Student: A tryptophan stands out in this site on the target, a DUF4268 domain-containing protein from Bacteroidota.

The target sequence is: MYGKAEAAQLRQAFWTTFGQYMAPVPSAEGETINWINYRTGLKHVQLRMRTEGRRATIGLELVHPDADIRALHFEQLQALSNMLPPVPGQSWDWQPDAEENGQPMSRVQQQLDGVSPLNREDWPALISFFKPRLLALDEFWSQARYPLEDLM

The starting design, a 91-residue minibinder, is: NNDNEFLEVPKSVLMVFFMSIDEESPEFKDAQGVYEKVLKAKDDAIVKVPKKVLKIVVDELEMYGINSPFLTDEEIKEAKKVFKELKKALK

Backbone model:
Amino acid sequence: MYGKAEAAQLRQAFWTTFGQYMAPVPSAEGETINWINYRTGLKHVQLRMRTEGRRATIGLELVHPDADIRALHFEQLQALSNMLPPVPGQSWDWQPDAEENGQPMSRVQQQLDGVSPLNREDWPALISFFKPRLLALDEFWSQARYPLEDLM
Amino acid sequence: NNDNEFLEVPKSVLMVFFMSIDEESPEFKDAQGVYEKVLKAKDDAIVKVPKKVLKIVVDELEMYGINSPFLTDEEIKEAKKVFKELKKALK
């Protein structure tokens, strides 16, 4: 109970701090956007930044309930993978069949282990992980959205 | 379609929903009065919310999901459960 309230405050402080870091950064389309509540503009397509335990992940998630439609959409995005900017030292992980809390999905993501927003010493590593990857996914999405939208 | 009808939703869940919505979107304008009412409610309150406003919130959450990085997986799981029940009640 005591640790839960402190953990919630630290998590909130981290994401508020990250949001402040991102606030002056324009999107690939030159717009001022809400980076924390990123809006893809397409149903069943979500950009997700997540911290859980000692792990951070960021990616695009395809959550259409029909597995065949979800596979078609994933194949379209993966066909455009050359538009997804690399981040030095890591490859994007294209997962056609993934699951989060019982929800089937397809996703493209990267992961950093051994970090938590509950440890302030990890915050520079978390910010260095999220910022360039968020910008890469936004740049990818600025181009990939339109062919995917046409399939819908 | 009588939007004078209300549903009762815990404040804690409504706050999770509103954290996942862009407050500056034009769609949120119609929900603003309810958002302010929810903020003023006691933390353990059950809030009566017009179906009209809940339809706006549900439509936003269908598009963007309940996936704010401020939320724990447990908070998201609970909010998604209530979200499914609200969708049924709004049909």
């Amino acid at each position: 109970m005591y640790g839960k309230a402190e953990a919630a405050q630290l998590r909130q402080a981290f994401w508020t701090t990250f949001g402040q870091y991102m606030a002056p950064v324009p999107s690939a389309e030159g717009e001022t956007i809400n980076w924390i509540n990123y809006r893809t503009g397409l149903k069943h397509v979500q950009l997700r930044m997540r911290t859980e335990g000692r792990r951070a992940t960021i990616g695009l998630e395809l959550v259409h309930p029909d597995a065949d439609i979800r596979a078609l959409h994933f194949e379209q995005l993966q066909a455009l993978s050359n538009m997804l900017p690399p981040v030095p030292g890591q490859s994007w992980d294209w997962q056609p069949d993934a699951e989060e809390n019982g929800q089937p999905m397809s996703r493209v993501q990267q992961q950093l282990d051994g970090v938590s927003p509950l440890n302030r010493e990890d915050w520079p590593a978390l910010i260095s992980f999220f910022k360039p990857r968020l910008l890469a996914l936004d740049e990818f999405w600025s181009q990939a959205r339109y062919p995917l939208e046409d399939l819908m | 379609n009588n939007d004078n009808e209300f549903l009762e939703v815990p404040k804690s869940v409504l706050m999770v929903f509103f954290m996942s919505i862009d407050e500056e979107s034009p769609e949120f304008k119609d929900a603003q009065g309810v958002y302010e009412k929810v903020l003023k409610a006691k933390d353990d309150a059950i809030v009566k919310v017009p179906k009209k406003v809940l339809k706006i919130v549900v439509d936003e959450l269908e598009m963007y999901g309940i996936n704010s990085p401020f939320l724990t997986d447990e908070e998201i799981k609970e909010a998604k459960k209530v979200f499914k029940e609200l969708k049924k009640a709004l049909k």

How does the binder meet that tryptophan?

Tutor: The binder's loop residues Pro69 and Phe70 lie against it, Trp15, and against the target's Ile36. Nearby, the target presents the positively charged Arg39, Lys43, Arg48 and Arg50. All the structures here are predicted, and every binding outcome is computed from them rather than measured.

Student: Round 1 makes the mutation I76L in the binder's fourth helix. What happens?

Tutor: It scores far below the parent sequence, meaning the best design so far. Ile76 only grazes the target's Arg48, yet with leucine the binder cannot be placed reliably. The contacts don't explain so large a loss.

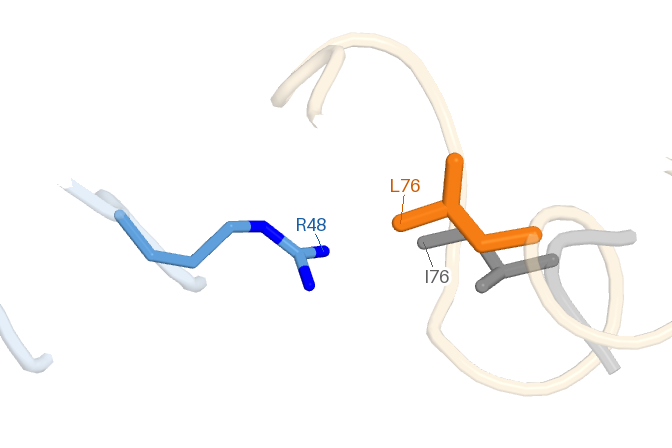
I76L beside the target's Arg48, with the old side chain in gray, the new in orange and the target in blue. Here and below, any dashes link polar atoms that lie close in one sampled model; a bond that most other predictions lack is treated as absent in the text.

Student: Round 2 pairs E62Y in the third helix with N67E in the following loop?

Tutor: Predicted affinity decreases sharply, and no convincing complex emerges. In the parent sequence, Asn67 hydrogen-bonds to the target's Gln46 and rests against its Arg48, while Glu62 just brushes its Lys43. Glutamate may be too long for position 67, but either mutation could be responsible.

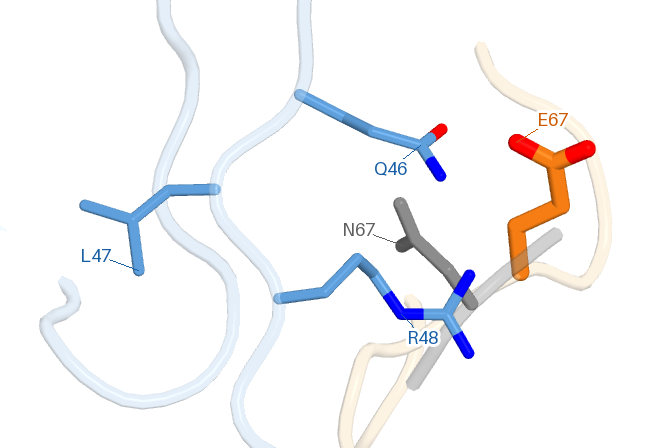
N67E with the target's Gln46, Leu47 and Arg48.

Student: What about G65S and P69L, both in that loop, in round 3?

Tutor: The modelled interface deteriorates badly, leaving the pose uncertain. Gly65 hardly meets the target's Gln46, but Pro69 nestles against its Trp15, Ile36 and Met49, with a backbone hydrogen bond to Trp15. Leucine is hydrophobic too, but lacks the ring that probably shapes this loop. Losing glycine's flexibility may also matter.

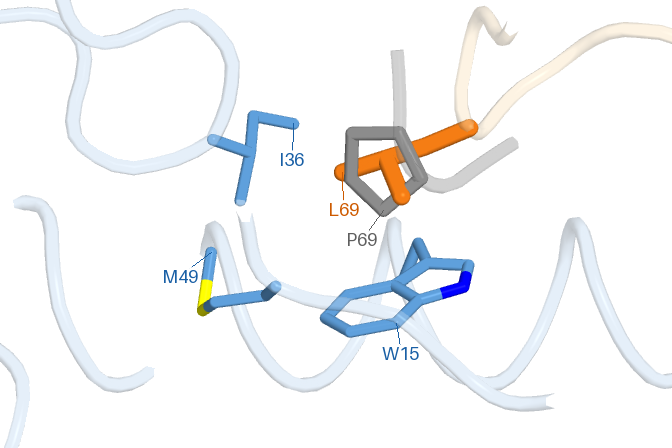
P69L with the target's Trp15, Ile36 and Met49.

Student: Round 4 combines E60R, in the third helix, with P69G.

Tutor: That is predicted to weaken binding greatly, with no dependable placement. Glycine removes the ring that covers Trp15, and E60R puts a positive charge near the target's Arg39. Both could hurt.

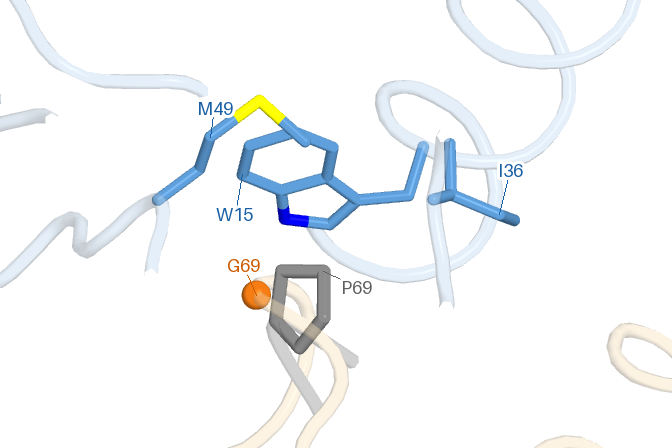
P69G beside the target's Trp15, Ile36 and Met49.

Student: And P69N with F70W in round 5?

Tutor: It scores below the parent sequence, and its pose is unresolved. Phe70 normally sits against the target's Gln12, Trp15 and Ile36. Tryptophan might crowd that patch, while polar asparagine seems ill suited to proline's nonpolar surroundings.

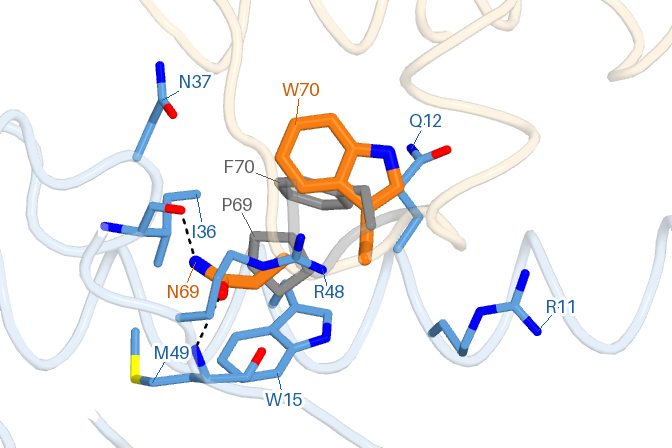
P69N and F70W among target residues including Gln12, Trp15, Ile36 and Met49.

Student: Round 6 has F70V alone. How does it compare?

Tutor: Predicted affinity is essentially unchanged. The pose shifts, and valine keeps the target's Gln12 and Trp15, loses Ile36 and gains a backbone hydrogen bond to Arg11. An aromatic ring thus seems dispensable here, though the parent sequence keeps Phe70.

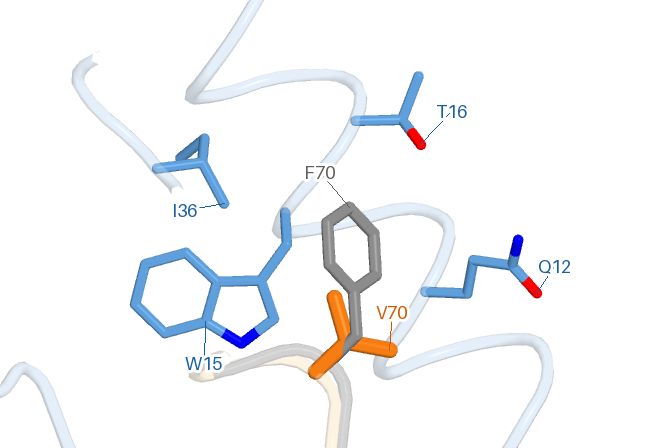
F70V with the target's Gln12, Trp15, Thr16 and Ile36.

Student: What if E62R accompanies F70V, as in round 7?

Tutor: It scores about level with the parent sequence, so neither is kept. Val70 makes the contacts just described, and Arg62 finds no lasting partner. In a shifted pose, the binder's Glu60 forms a salt bridge with the target's Arg39, and its Ser68 and Leu71 gain backbone hydrogen bonds to the target's Arg48. Meanwhile Asn67 loses its contacts, and the binder's Asp73 stops resting on the target's Glu52. These gains and losses may cancel.

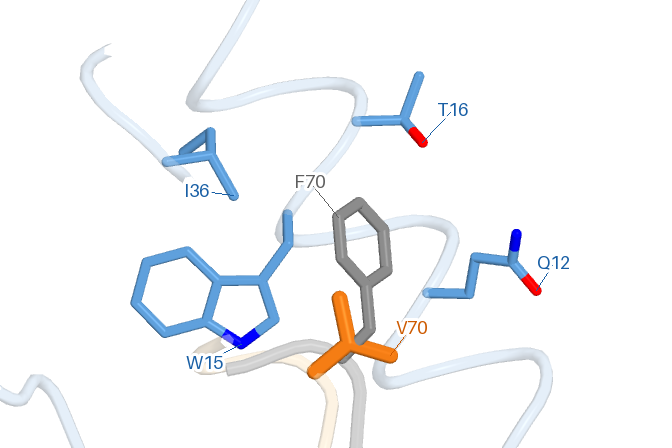
F70V beside the target's Gln12, Trp15, Thr16 and Ile36.

Student: Round 8 joins S20A, in the first helix, to I76L.

Tutor: Predicted affinity decreases, without a trustworthy pose. Ser20 has no stable contact with the target, so I76L, unfavorable by itself, is the likelier cause.

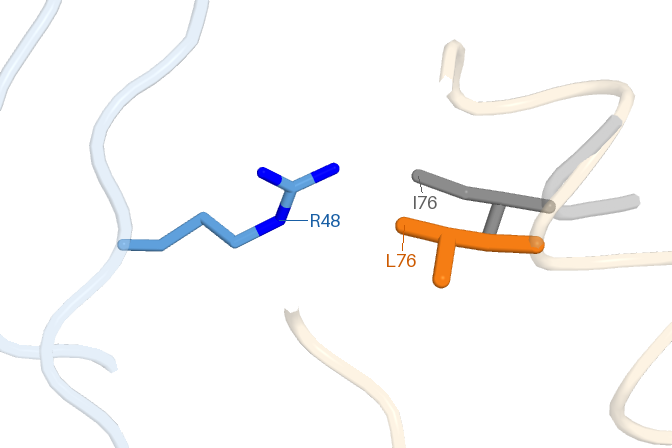
I76L next to the target's Arg48.

Student: How do Y64D, in the third helix, and P69N fare in round 9?

Tutor: They score far below the parent sequence, and the binder's position is unclear. Tyr64 lies against the target's Arg39, and aromatic rings suit arginine's flat, charged end. Aspartate offers an opposite charge but much less surface. Its effect cannot be separated from losing Pro69.

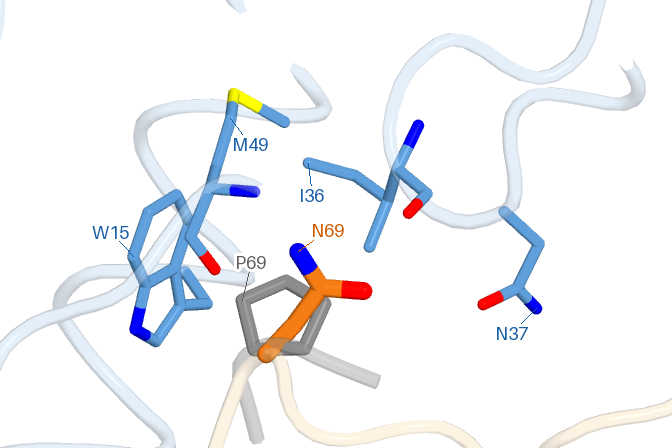
P69N, laid onto the earlier design's pose, with the target's Trp15, Ile36, Asn37 and Met49.

Student: Round 10 brings P69D and F70Y?

Tutor: The modelled interface deteriorates severely, with no reliable arrangement. Tyrosine adds only a hydroxyl, whereas aspartate would bring a charge to the hydrophobic patch around Trp15. That makes P69D the stronger suspect, although it isn't isolated.

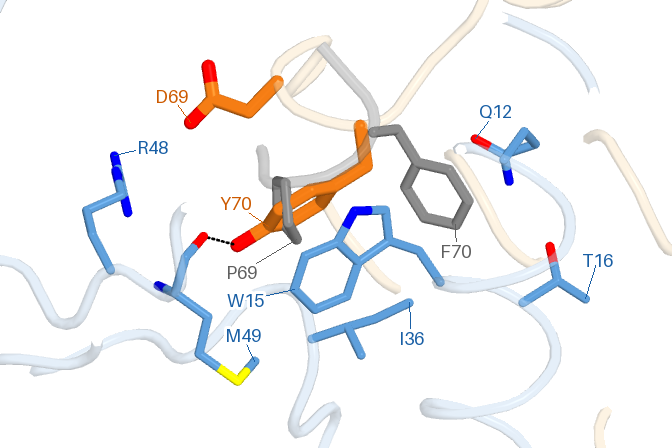
F70Y and P69D among target residues including Gln12, Trp15, Ile36 and Met49.

Student: Round 11 makes E62D and, in the fourth helix, K80R. What follows?

Tutor: Predicted affinity increases, and both mutations enter the parent sequence. Asp62 forms a salt bridge with the target's Lys43, which glutamate only skimmed. Arg80 keeps lysine's hydrogen bond to the target's Gln103, despite lying near its like-charged Arg48. The new salt bridge is a plausible reason, but the credit belongs to the pair.

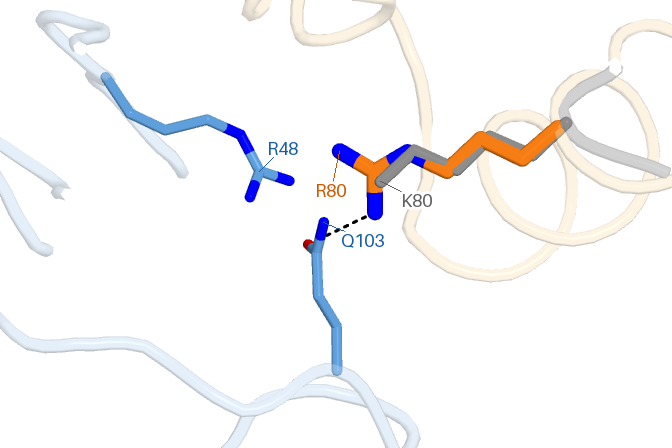
K80R with the target's Arg48 and Gln103.

Student: Then round 12 tries M19S, in the first helix, with R80Y.

Tutor: This scores far below the new parent sequence. Ser19 preserves methionine's backbone hydrogen bond to the target's Asn37, but Tyr80 loses Gln103 and scarcely reaches the target's Gln46. The binder's Pro69 also leaves Met49, and its Asp73 loses a salt bridge to Arg48. The contacts point toward R80Y without clearing M19S.

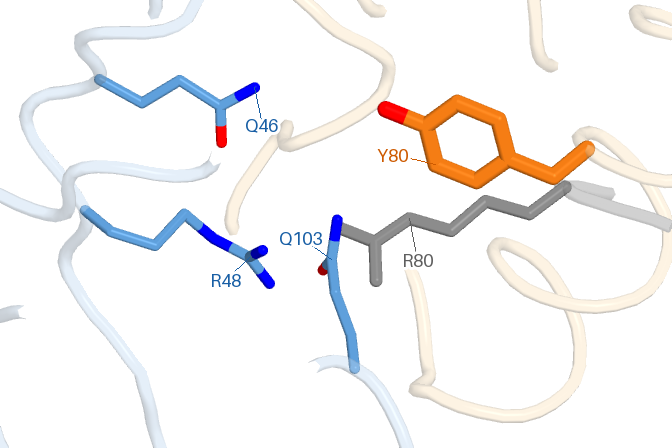
R80Y with the target's Gln46, Arg48 and Gln103.

Student: What does N67D do alone in round 13?

Tutor: It is predicted to weaken binding substantially. Asp67 gives up the hydrogen bond to the target's Gln46 and forms salt bridges with its Arg48 and Arg50, while the binder's Asp73 loses its bridges to both. Elsewhere, Pro69 parts from Met49, and the binder's Asp22 settles against Arg39. The new acid seems to take over Asp73's partners at the cost of a hydrogen bond.

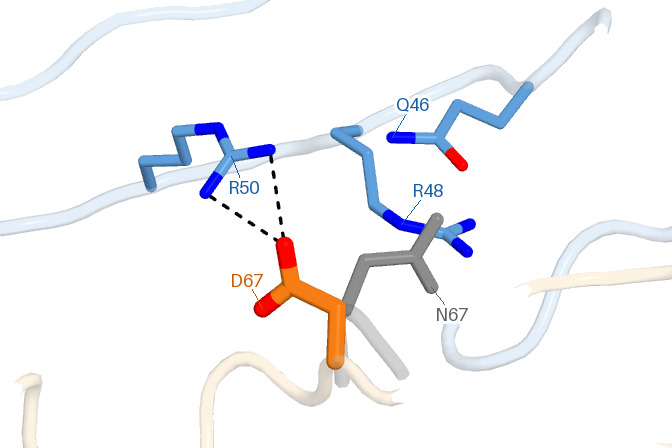
N67D with the target's Gln46, Arg48 and Arg50.

Student: And P69K in round 14?

Tutor: Predicted affinity decreases steeply, and no credible pose remains. This single mutation puts a flexible, charged chain where a compact ring meets the target's Trp15, Ile36 and Met49. It supports the inference that losing proline also hurts the paired variants.

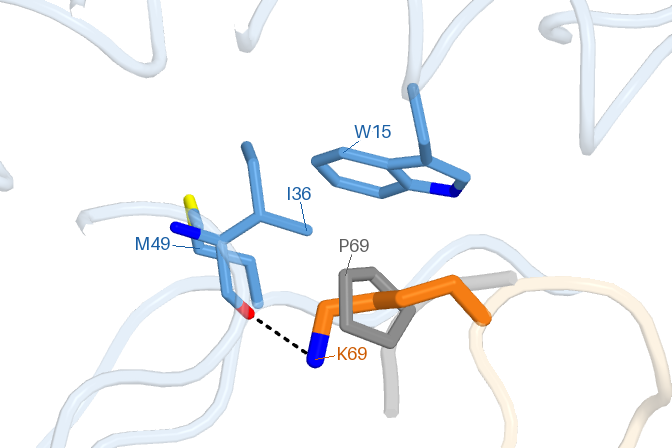
P69K beside the target's Trp15, Ile36 and Met49.

Student: Round 15 changes neighbors in the third helix, with M63Q and Y64D.

Tutor: The modelled interface deteriorates markedly, and the placement is doubtful. In the parent sequence, Met63 leans on the target's Leu42 and Lys43, and Tyr64 on its Arg39. More polar replacements probably sacrifice that packing, though their separate effects are unknown.

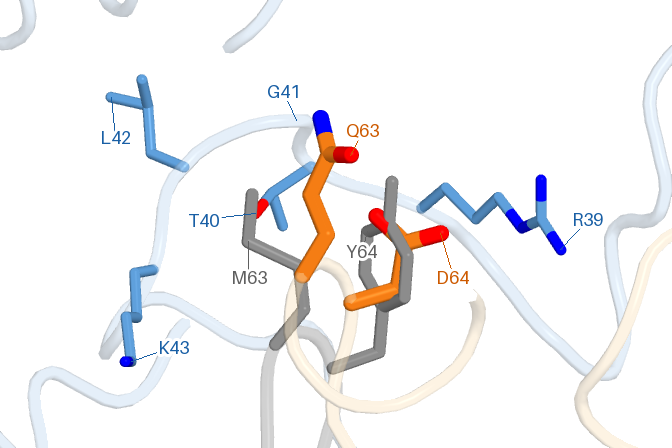
Y64D and M63Q with the target's Arg39, Thr40, Gly41, Leu42 and Lys43.

Student: How about the loop mutation L71H in round 16?

Tutor: It scores above the parent sequence and is kept. Leu71 only grazes the target's Arg11, and histidine holds no steady contact. Elsewhere, the binder's Glu27 gains a salt bridge with the target's Arg39, while Pro69 loses Met49 and Asp73 loses its bridge to Arg48. The benefit may be indirect, and the contacts don't clearly account for it.

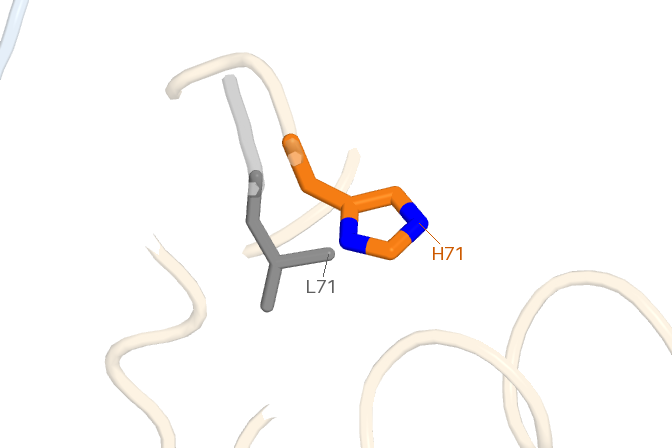
L71H, with no target residue close enough to be drawn.

Student: Which design is best overall?

Tutor: The one carrying E62D, L71H and K80R, which scores far above the start and has a confidently predicted interface.

Its sequence is: NNDNEFLEVPKSVLMVFFMSIDEESPEFKDAQGVYEKVLKAKDDAIVKVPKKVLKIVVDELDMYGINSPFHTDEEIKEARKVFKELKKALK

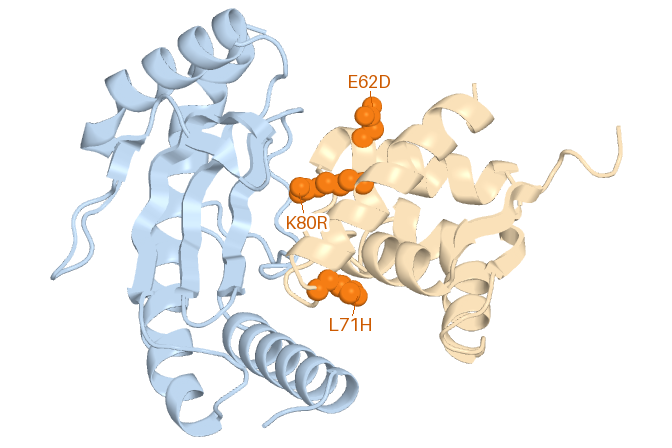
The whole final complex, with the target in pale blue, the binder in pale orange and side chains that differ from the start as orange spheres.

Student: So what does this target want from a binder?

Tutor: The predictions favor proline at binder position 69, against the target's Trp15 and Ile36, with a hydrophobic neighbor at 70, either phenylalanine or valine. They favor neutral asparagine at 67 for the target's Gln46, leaving the binder's Asp73 to pair with Arg50.

Along the target's loop, the preferred design sets Met63 against Leu42 and Lys43, and Tyr64 against Arg39. Its acids complement the same stretch, Asp62 meeting Lys43 while Glu27 and Glu60 meet Arg39. Position 80 appears to suit a long hydrogen-bond donor, such as arginine, that reaches the target's Gln103. Histidine at 71 and isoleucine at 76 are both favored over leucine, despite little direct contact.

The predictions argue against replacing Pro69 or putting an acid at 67, and, less certainly because the mutations come in pairs, against more polar residues at 63 and 64 or tyrosine at 80. Even on this positively charged surface, they favor an acid only where it spares the hydrogen bonds and packing that seem to hold the binder in place.